Design review of a minibinder against a DUF1579 domain-containing protein

A tryptophan on a strand near the C-terminus was the most distinctive residue of the site on this target, a DUF1579 domain-containing protein from Alphaproteobacteria. Its broad indole ring offered a nonpolar surface among the site's strands and loops.

Target sequence: MFKYIVVLMMSLSFMPTGQAGEKPAACSSDEYRTLDFWVGSWEVSWKGGKGTNHISKSHGGCVINEKFDSPGLKGMSISMYNKAGGEWRQTWMDDQGSYFDFHGRQDGADYIFHSTPDPEKPEQQLRMVFTDIKADQLTWLWQKTSDGGETWTDQWMIKYRRRH

Starting minibinder, 88 residues: MTDDEAERLVVELLERLALRLIERAEAAGRDAASLRESAAQLREFPNPRLFRMAYRAFEHEFGADEVERLYREAGDDESLAAWRRLLG

Predicted starting complex, target first:
């Protein structure tokens, strides 16, 4: 915790808080910022459809919130970096009754979030991939394996374009 | 019935539904390009998550009662059972 005080002092220069008695900054290390590329308002599109996705930070920067909106699917997620596990966690819920838990890690220039597999079908798993990441554009892939992760097939490709 | 067999049957059902909606849109002078793209997406990437998303997008555009009626007209016992298996 002591290593976070220097970073928080820069943030606190804009707030009316004293230095003495301040609690240590939570979620201030660099790993909590690795999904910052996703934060903002996006136009999203795919073959035959489009929508919006609004990604924001809350809870002192510990939590990333998603509000996905389209005519066919409205959903939300919350994400947090789990420092003890060395990974991102996300929970997704939507208006079709879908529920997903994800474990996310960087893989080169990409970020890959694997769903918790169904223990009754251990060779099957779903994942999302953030790829081709740029300041104002990215590609998001929904992928499925049926062979224990040896091969993955695209199920849905979403193009993000940042709204200005 | 396997999940793969059910997926194929639901794709075929949704394609028949989309064709009926395309006919309705074109008869009303409306653009149907998005409906054609949705059908192509379903065929290229059959996926239960996309099946329900497409159906709800159809409802948003055409109204739930009209889509339900056309869905029932496009369906047969096997394809409707496949829908219930995958999406019920």
């Amino acid at each position: 915790m002591f290593k976070y005080i220097v970073v928080l002092m820069m943030s606190l220069s804009f707030m009316p808080t004293g230095q003495a008695g301040e609690k240590p900054a939570a979620c201030s290390s660099d790993e909590y910022r690795t999904l910052d590329f996703w934060v903002g308002s996006w136009e999203v599109s795919w073959k035959g459809g489009k929508g919006t996705n609004h990604i924001s930070k809350s809870h002192g920067g510990c939590v990333i919130n998603e509000k996905f909106d389209s005519p066919g699917l409205k959903g939300m997620s919350i994400s947090m970096y789990n420092k003890a596990g060395g990974e991102w966690r996300q929970t997704w819920m939507d208006d079709q009754g879908s529920y997903f838990d994800f474990h996310g890690r960087q893989d080169g220039a990409d970020y890959i979030f694997h769903s918790t597999p169904d223990p009754e079908k251990p060779e099957q798993q779903l994942r999302m991939v953030f790829t081709d990441i740029k300041a104002d554009q990215l590609t998001w892939l929904w992928q499925k394996t049926s062979d224990g992760g040896e091969t993955w097939t695209d199920q849905w490709m979403i193009k993000y374009r940042r709204r200005h | 019935m396997t999940d793969d067999e059910a997926e194929r049957l639901v794709v075929e059902l949704l394609e028949r539904l989309a064709l009926r909606l395309i006919e309705r849109a074109e008869a009303a002078g409306r653009d149907a390009a998005s409906l054609r793209e949705s059908a192509a997406q379903l065929r290229e990437f059959p996926n239960p998550r996309l099946f329900r998303m497409a159906y709800r997008a159809f409802e948003h555009e055409f109204g739930a009662d009209e889509v339900e009626r056309l869905y029932r007209e496009a369906g047969d016992d096997e394809s409707l059972a496949a829908w219930r298996r995958l999406l019920g």

Nothing was tested at the bench, so every structure and every effect on binding described here was computed.

In the starting design, L50 and M53 on binder helix 3 met that tryptophan, target W156. The same helix reached target W46, Q96 and the stretch from P71 to L73. Binder helix 2 ran beside target K47 and G48, and the loop after it lay against target D154 and Q155. On helix 1, binder D3 and E7 formed salt bridges with target K121 and K144, respectively. A script chose the mutations, and each round was built on the current lead and compared with it.

1. Against the starting design, M53R was predicted to make a far poorer binder. Binder M53, on helix 3, had rested among target W46, G72, L73 and W156, whereas the arginine variant could not be placed reliably on the target. These largely nonpolar surroundings probably offered little to compensate for burying a long, charged side chain. The starting design remained the current lead.

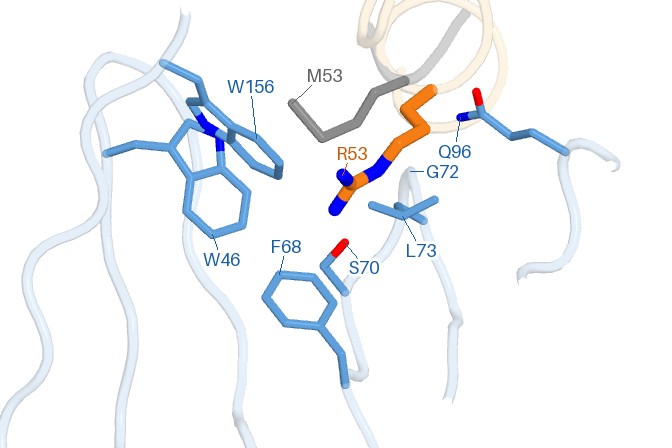
M53R is shown with the variant laid onto the earlier design's pose, the old side chain in gray, the new one in orange, and target residues including W46, G72, L73 and W156 in blue. Here and below, any dashes link polar atoms that lie close in one sampled model; the text counts only contacts that most of the models share.

2. The computed effect of A57N on binding was unfavorable. Binder A57, on helix 3, had only grazed target P71 and G72. The asparagine formed a hydrogen bond to the G72 backbone, and binder R49 gained contact with target W142, but binder S34, E37 and S38 lost their hydrogen bonds to the backbone of target G48. Making room for the larger polar side chain may have shifted the binder enough to outweigh the local gain. The mutation was dropped.

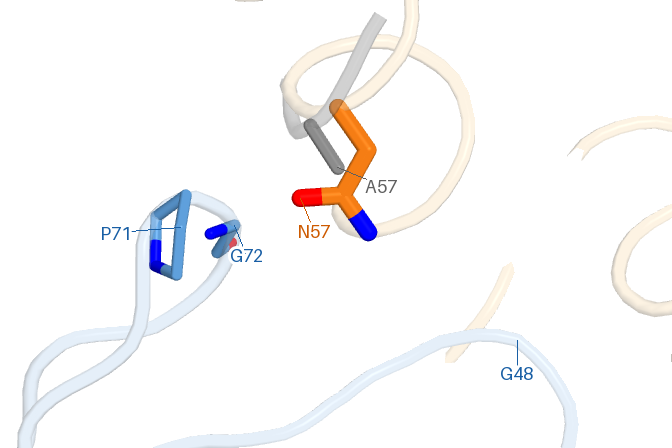
A57N is shown with target G48, P71 and G72.

3. Introduced into this binder, P46H+M53L was a large setback for predicted binding. Binder P46, in the loop, had brushed target Q155, while M53 had occupied the patch around target L73 and W156. No dependable model of the new complex emerged. Removing proline may have loosened the loop, or leucine's branched end may have fitted poorly, but the two effects could not be separated. Neither mutation was kept.

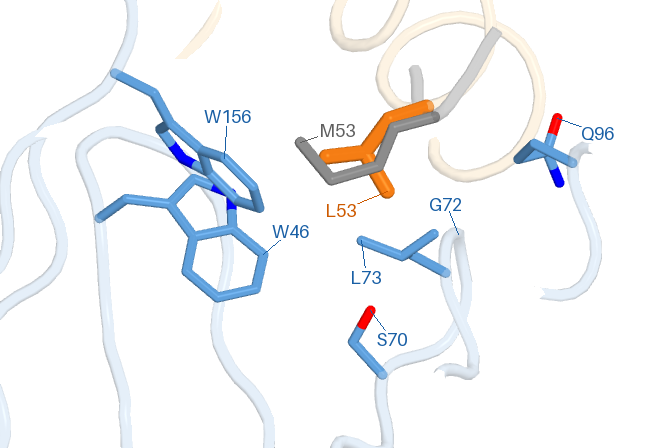
M53L is shown with target residues including W46, G72, L73 and W156.

4. In the M53G variant, modelled recognition of the target was poorer. Glycine removed the side chain that had met target W46, G72, L73 and W156, and the binder's placement became uncertain. The likely costs were an unfilled nonpolar patch and a less stable helix 3, since glycine's flexibility disfavors helices. The current lead was unchanged.

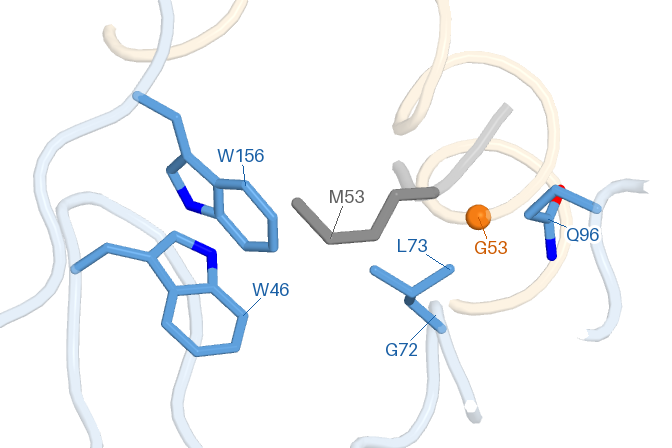
M53G is shown with target W46, G72, L73, Q96 and W156.

5. Against the current lead, M53V was predicted to make a better binder. Valine kept methionine's contacts with target G72 and L73 but did not reach W46 or W156. Elsewhere, binder N47 gained a hydrogen bond to the backbone of target Q155, and binder R49 settled against target W156. A compact nonpolar side chain may have let its neighbors seat better, avoiding both arginine's charge and the gap left by glycine. M53V was carried forward.

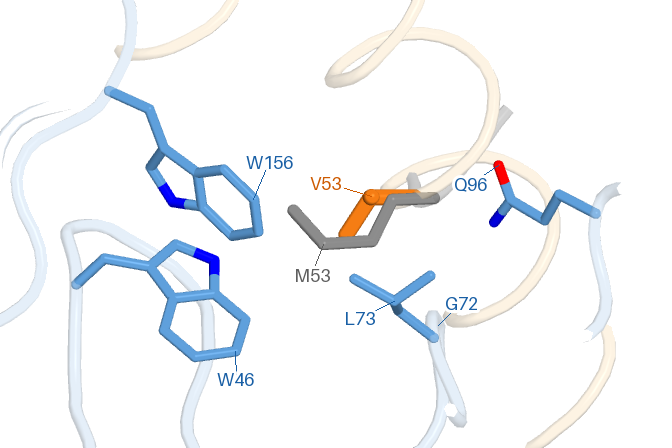
M53V is shown with target W46, G72, L73, Q96 and W156.

6. The predicted effect of H60F on binding was strongly unfavorable. Binder H60, farther along helix 3, had leaned on target P71, but phenylalanine found no consistent partner. Aromatic rings often stack well on proline, yet a ring alone was apparently not enough here. Histidine's polarity may have suited this edge of the interface better. The mutation was discarded.

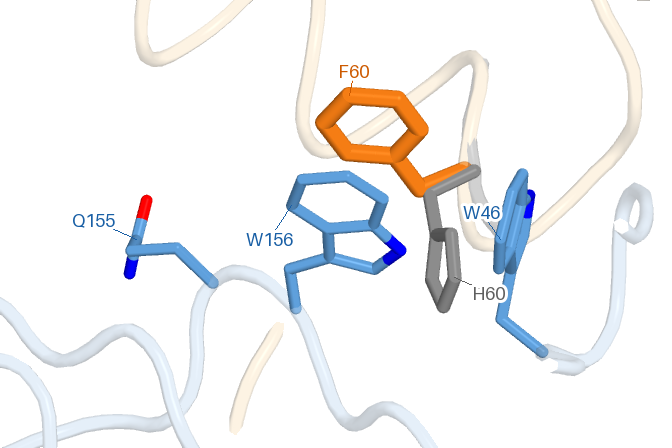
H60F is shown with target W46, Q155 and W156, with the old binder laid onto the new pose.

7. R56L was a large setback for modelled binding. In the current lead, binder R56 on helix 3 lay against target G72 and engaged target D95 through both a salt bridge and a hydrogen bond to its backbone. The leucine variant had no well-defined position on the target. Leucine is shorter and has neither charge nor side-chain hydrogen-bond donors, so loss of the link to D95 was a plausible cause. R56 was retained.

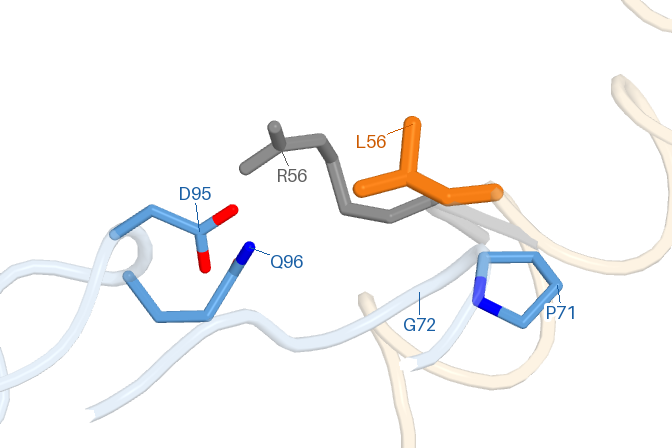
R56L is shown with target P71, G72, D95 and Q96.

8. In the R49F variant, predicted recognition of the target was about the same. Binder R49, early in helix 3, had contacted target W142 and W156, while phenylalanine met L73, Q96 and W156. Binder N47 exchanged its packing and backbone hydrogen bond at target Q155 for a different hydrogen bond to that residue, and binder Q41 took up the Q155 backbone. Binder S34 went from hydrogen bonding with target G48 to simply resting on it. These trades appeared to cancel, perhaps because both arginine and phenylalanine can present a flat face to tryptophan. The current lead kept R49.

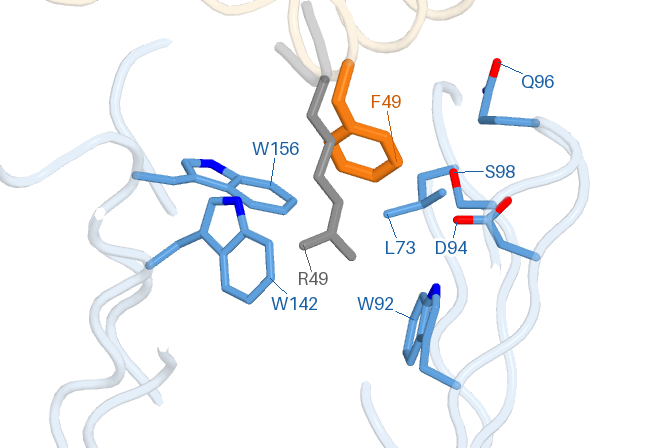
R49F is shown with target residues including L73, Q96, W142 and W156.

9. Against the current lead, E37F+N47T was predicted to leave a much poorer binder. Binder E37, on helix 2, had hydrogen bonded to the backbone of target G48, and binder N47, in the loop, had lain against target Q155 and bonded to its backbone. The variant's complex was too uncertain to interpret. Phenylalanine's side chain cannot make such a bond, and threonine holds its polar group closer to the main chain than asparagine does, so either mutation could have been responsible. Both were dropped.

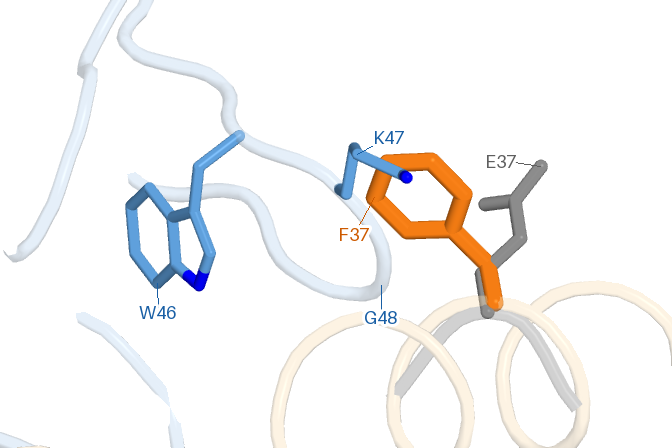
E37F is shown with target W46, K47 and G48, with the variant laid onto the earlier design's pose.

10. The computed effect of E37R+N47L on binding was strongly unfavorable. The same binder links to target G48 and Q155 were at stake, and again no trustworthy arrangement was found. Arginine may have been repelled by target K47, while leucine had roughly asparagine's size but lacked its hydrogen-bonding amide. The loss could not be assigned to either mutation alone, and neither was kept.

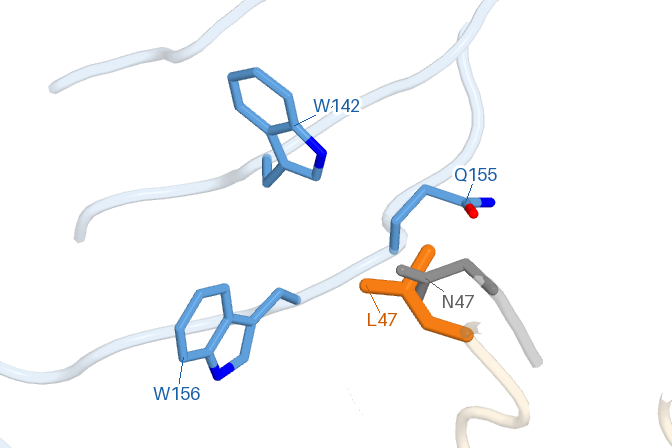
N47L is shown with target W142, Q155 and W156.

11. Introduced into the current lead, D3Q was a setback for predicted binding. Binder D3, on helix 1, had formed a salt bridge with target K121, whereas neutral glutamine made no lasting contact. Binder R56 also lost its hydrogen bond to the backbone of target D95. The charge pair may therefore have helped to orient the binder as a whole. D3 stayed.

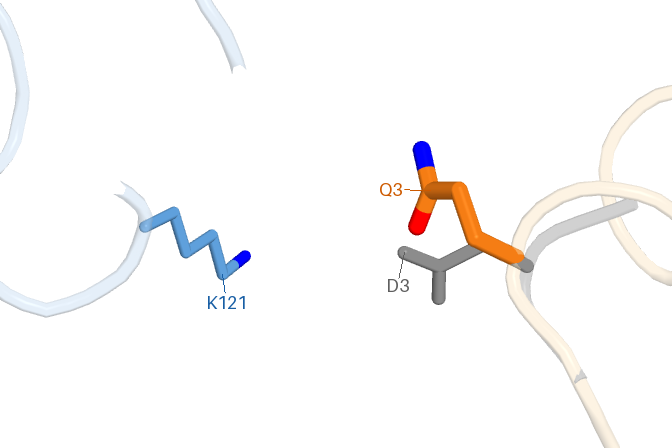
D3Q is shown with target K121.

12. In the E37D variant, modelled recognition of the target was better. Binder E37 had hydrogen bonded to the backbone of target G48, and the shorter aspartate rested against target K47 instead. Binder V53 also came into contact with target W156. Keeping a negative charge near the lysine while trimming the side chain may have let helix 3 sit more snugly. E37D joined M53V in the current lead.

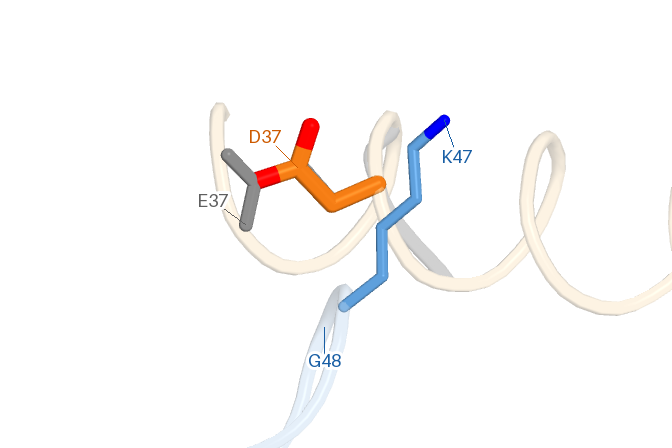
E37D is shown with target K47 and G48.

13. Against the current lead, A40E+Q41N was predicted to make a far better binder. Local contacts on binder helix 2 changed little: E40 only skimmed target K47, as alanine had, and N41 lay against K47, as glutamine had. Binder A57 gained packing with target P71, while binder S34 lost its hydrogen bond to the backbone of target G48. Extra negative charge near the lysine or a closer fit from the shorter amide may have helped, but the contacts did not explain the size of the gain or show which mutation supplied it. Both were carried forward.

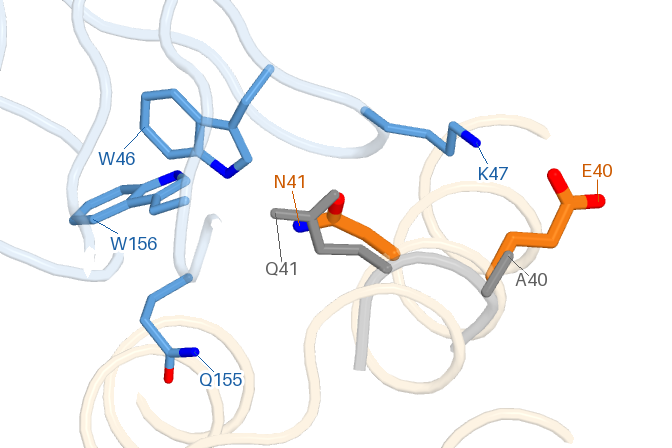
A40E+Q41N is shown with target W46, K47, Q155 and W156.

14. The predicted effect of F45L on binding was strongly unfavorable. In the binder's loop, leucine still met target D154 and Q155, as phenylalanine had. Binder S34 regained its bond to the backbone of target G48, and binder E40 gained packing and a salt bridge with target K47, but binder A57 lost its hold on target P71. The broad ring may have covered the strand better and set the binder's angle, in which case the added polar contacts were a poor substitute. F45 was retained.

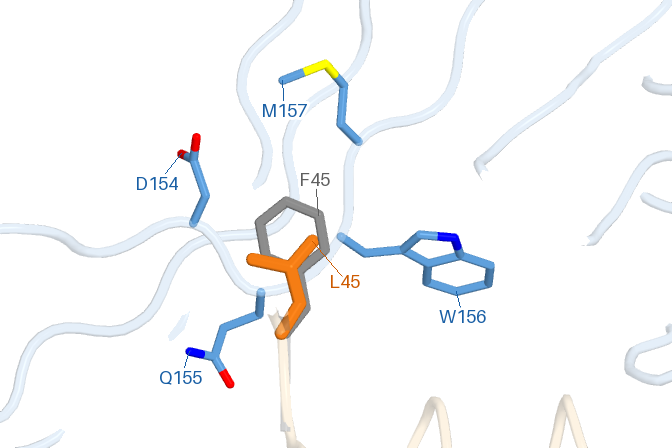
F45L is shown with target D154, Q155, W156 and M157.

15. H60R was an essentially neutral change for computed binding. Arginine on binder helix 3 lay against target P71, just as histidine had. Taken with H60F, this suggested that the position accepted polar, nitrogen-bearing side chains of different shapes more readily than a purely nonpolar ring. The current lead kept H60.

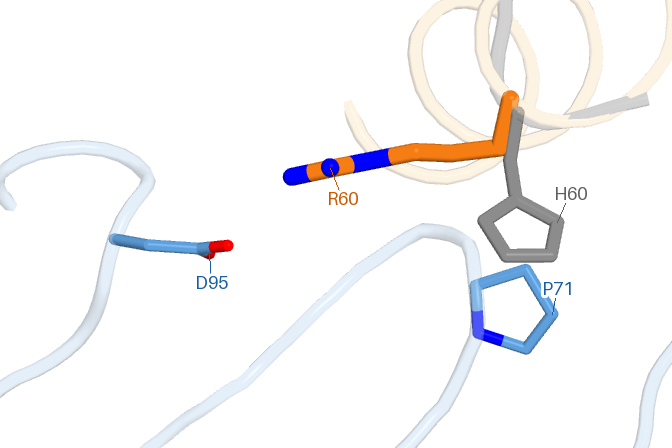
H60R is shown with target P71 and D95.

The best design overall was the lead from round 13, which carried E37D+A40E+Q41N+M53V. It was predicted to bind far better than the starting design, and its interface was modelled with confidence.

Final sequence: MTDDEAERLVVELLERLALRLIERAEAAGRDAASLRDSAENLREFPNPRLFRVAYRAFEHEFGADEVERLYREAGDDESLAAWRRLLG

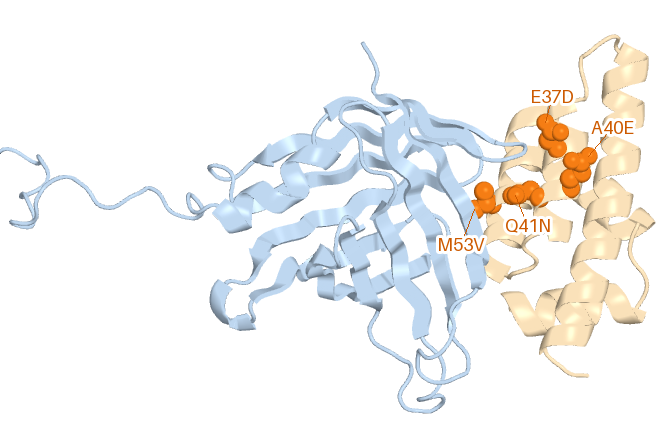
The whole final complex is shown with the target in pale blue, the binder in pale orange, and the side chains that differ from the start as orange spheres.

The predictions favored a binder whose helix 3 spanned target W156 and the P71 to L73 stretch, with a compact nonpolar residue, valine, at binder position 53. Beside it, binder L50 covered W156, R52 met target Q96, and position 49 accepted either arginine or phenylalanine. Farther along, they favored arginine at 56 to pair with target D95, alanine over asparagine at 57, and histidine or arginine at 60 against target P71.

In the binder's loop, the predictions favored aromatic F45 over target D154 and Q155. Binder N47 bonded to the Q155 backbone, although it was never changed alone. On helix 2, the favored set around target K47 was acidic or polar: D37, E40, N41 and the unchanged salt-bridge partner E44. Hydrogen bonds to target G48 appeared dispensable. Aspartate was preferred to glutamine at binder position 3, though its salt bridge was not among the final contacts.

The predictions argued against arginine or glycine at binder position 53, leucine at 45 or 56, phenylalanine at 60, and the pairs P46H+M53L, E37F+N47T and E37R+N47L. An added hydrogen bond or salt bridge was no guarantee of better predicted binding. What the predictions favored was compact packing beside target L73 and W156, with acidic and short polar side chains facing target K47.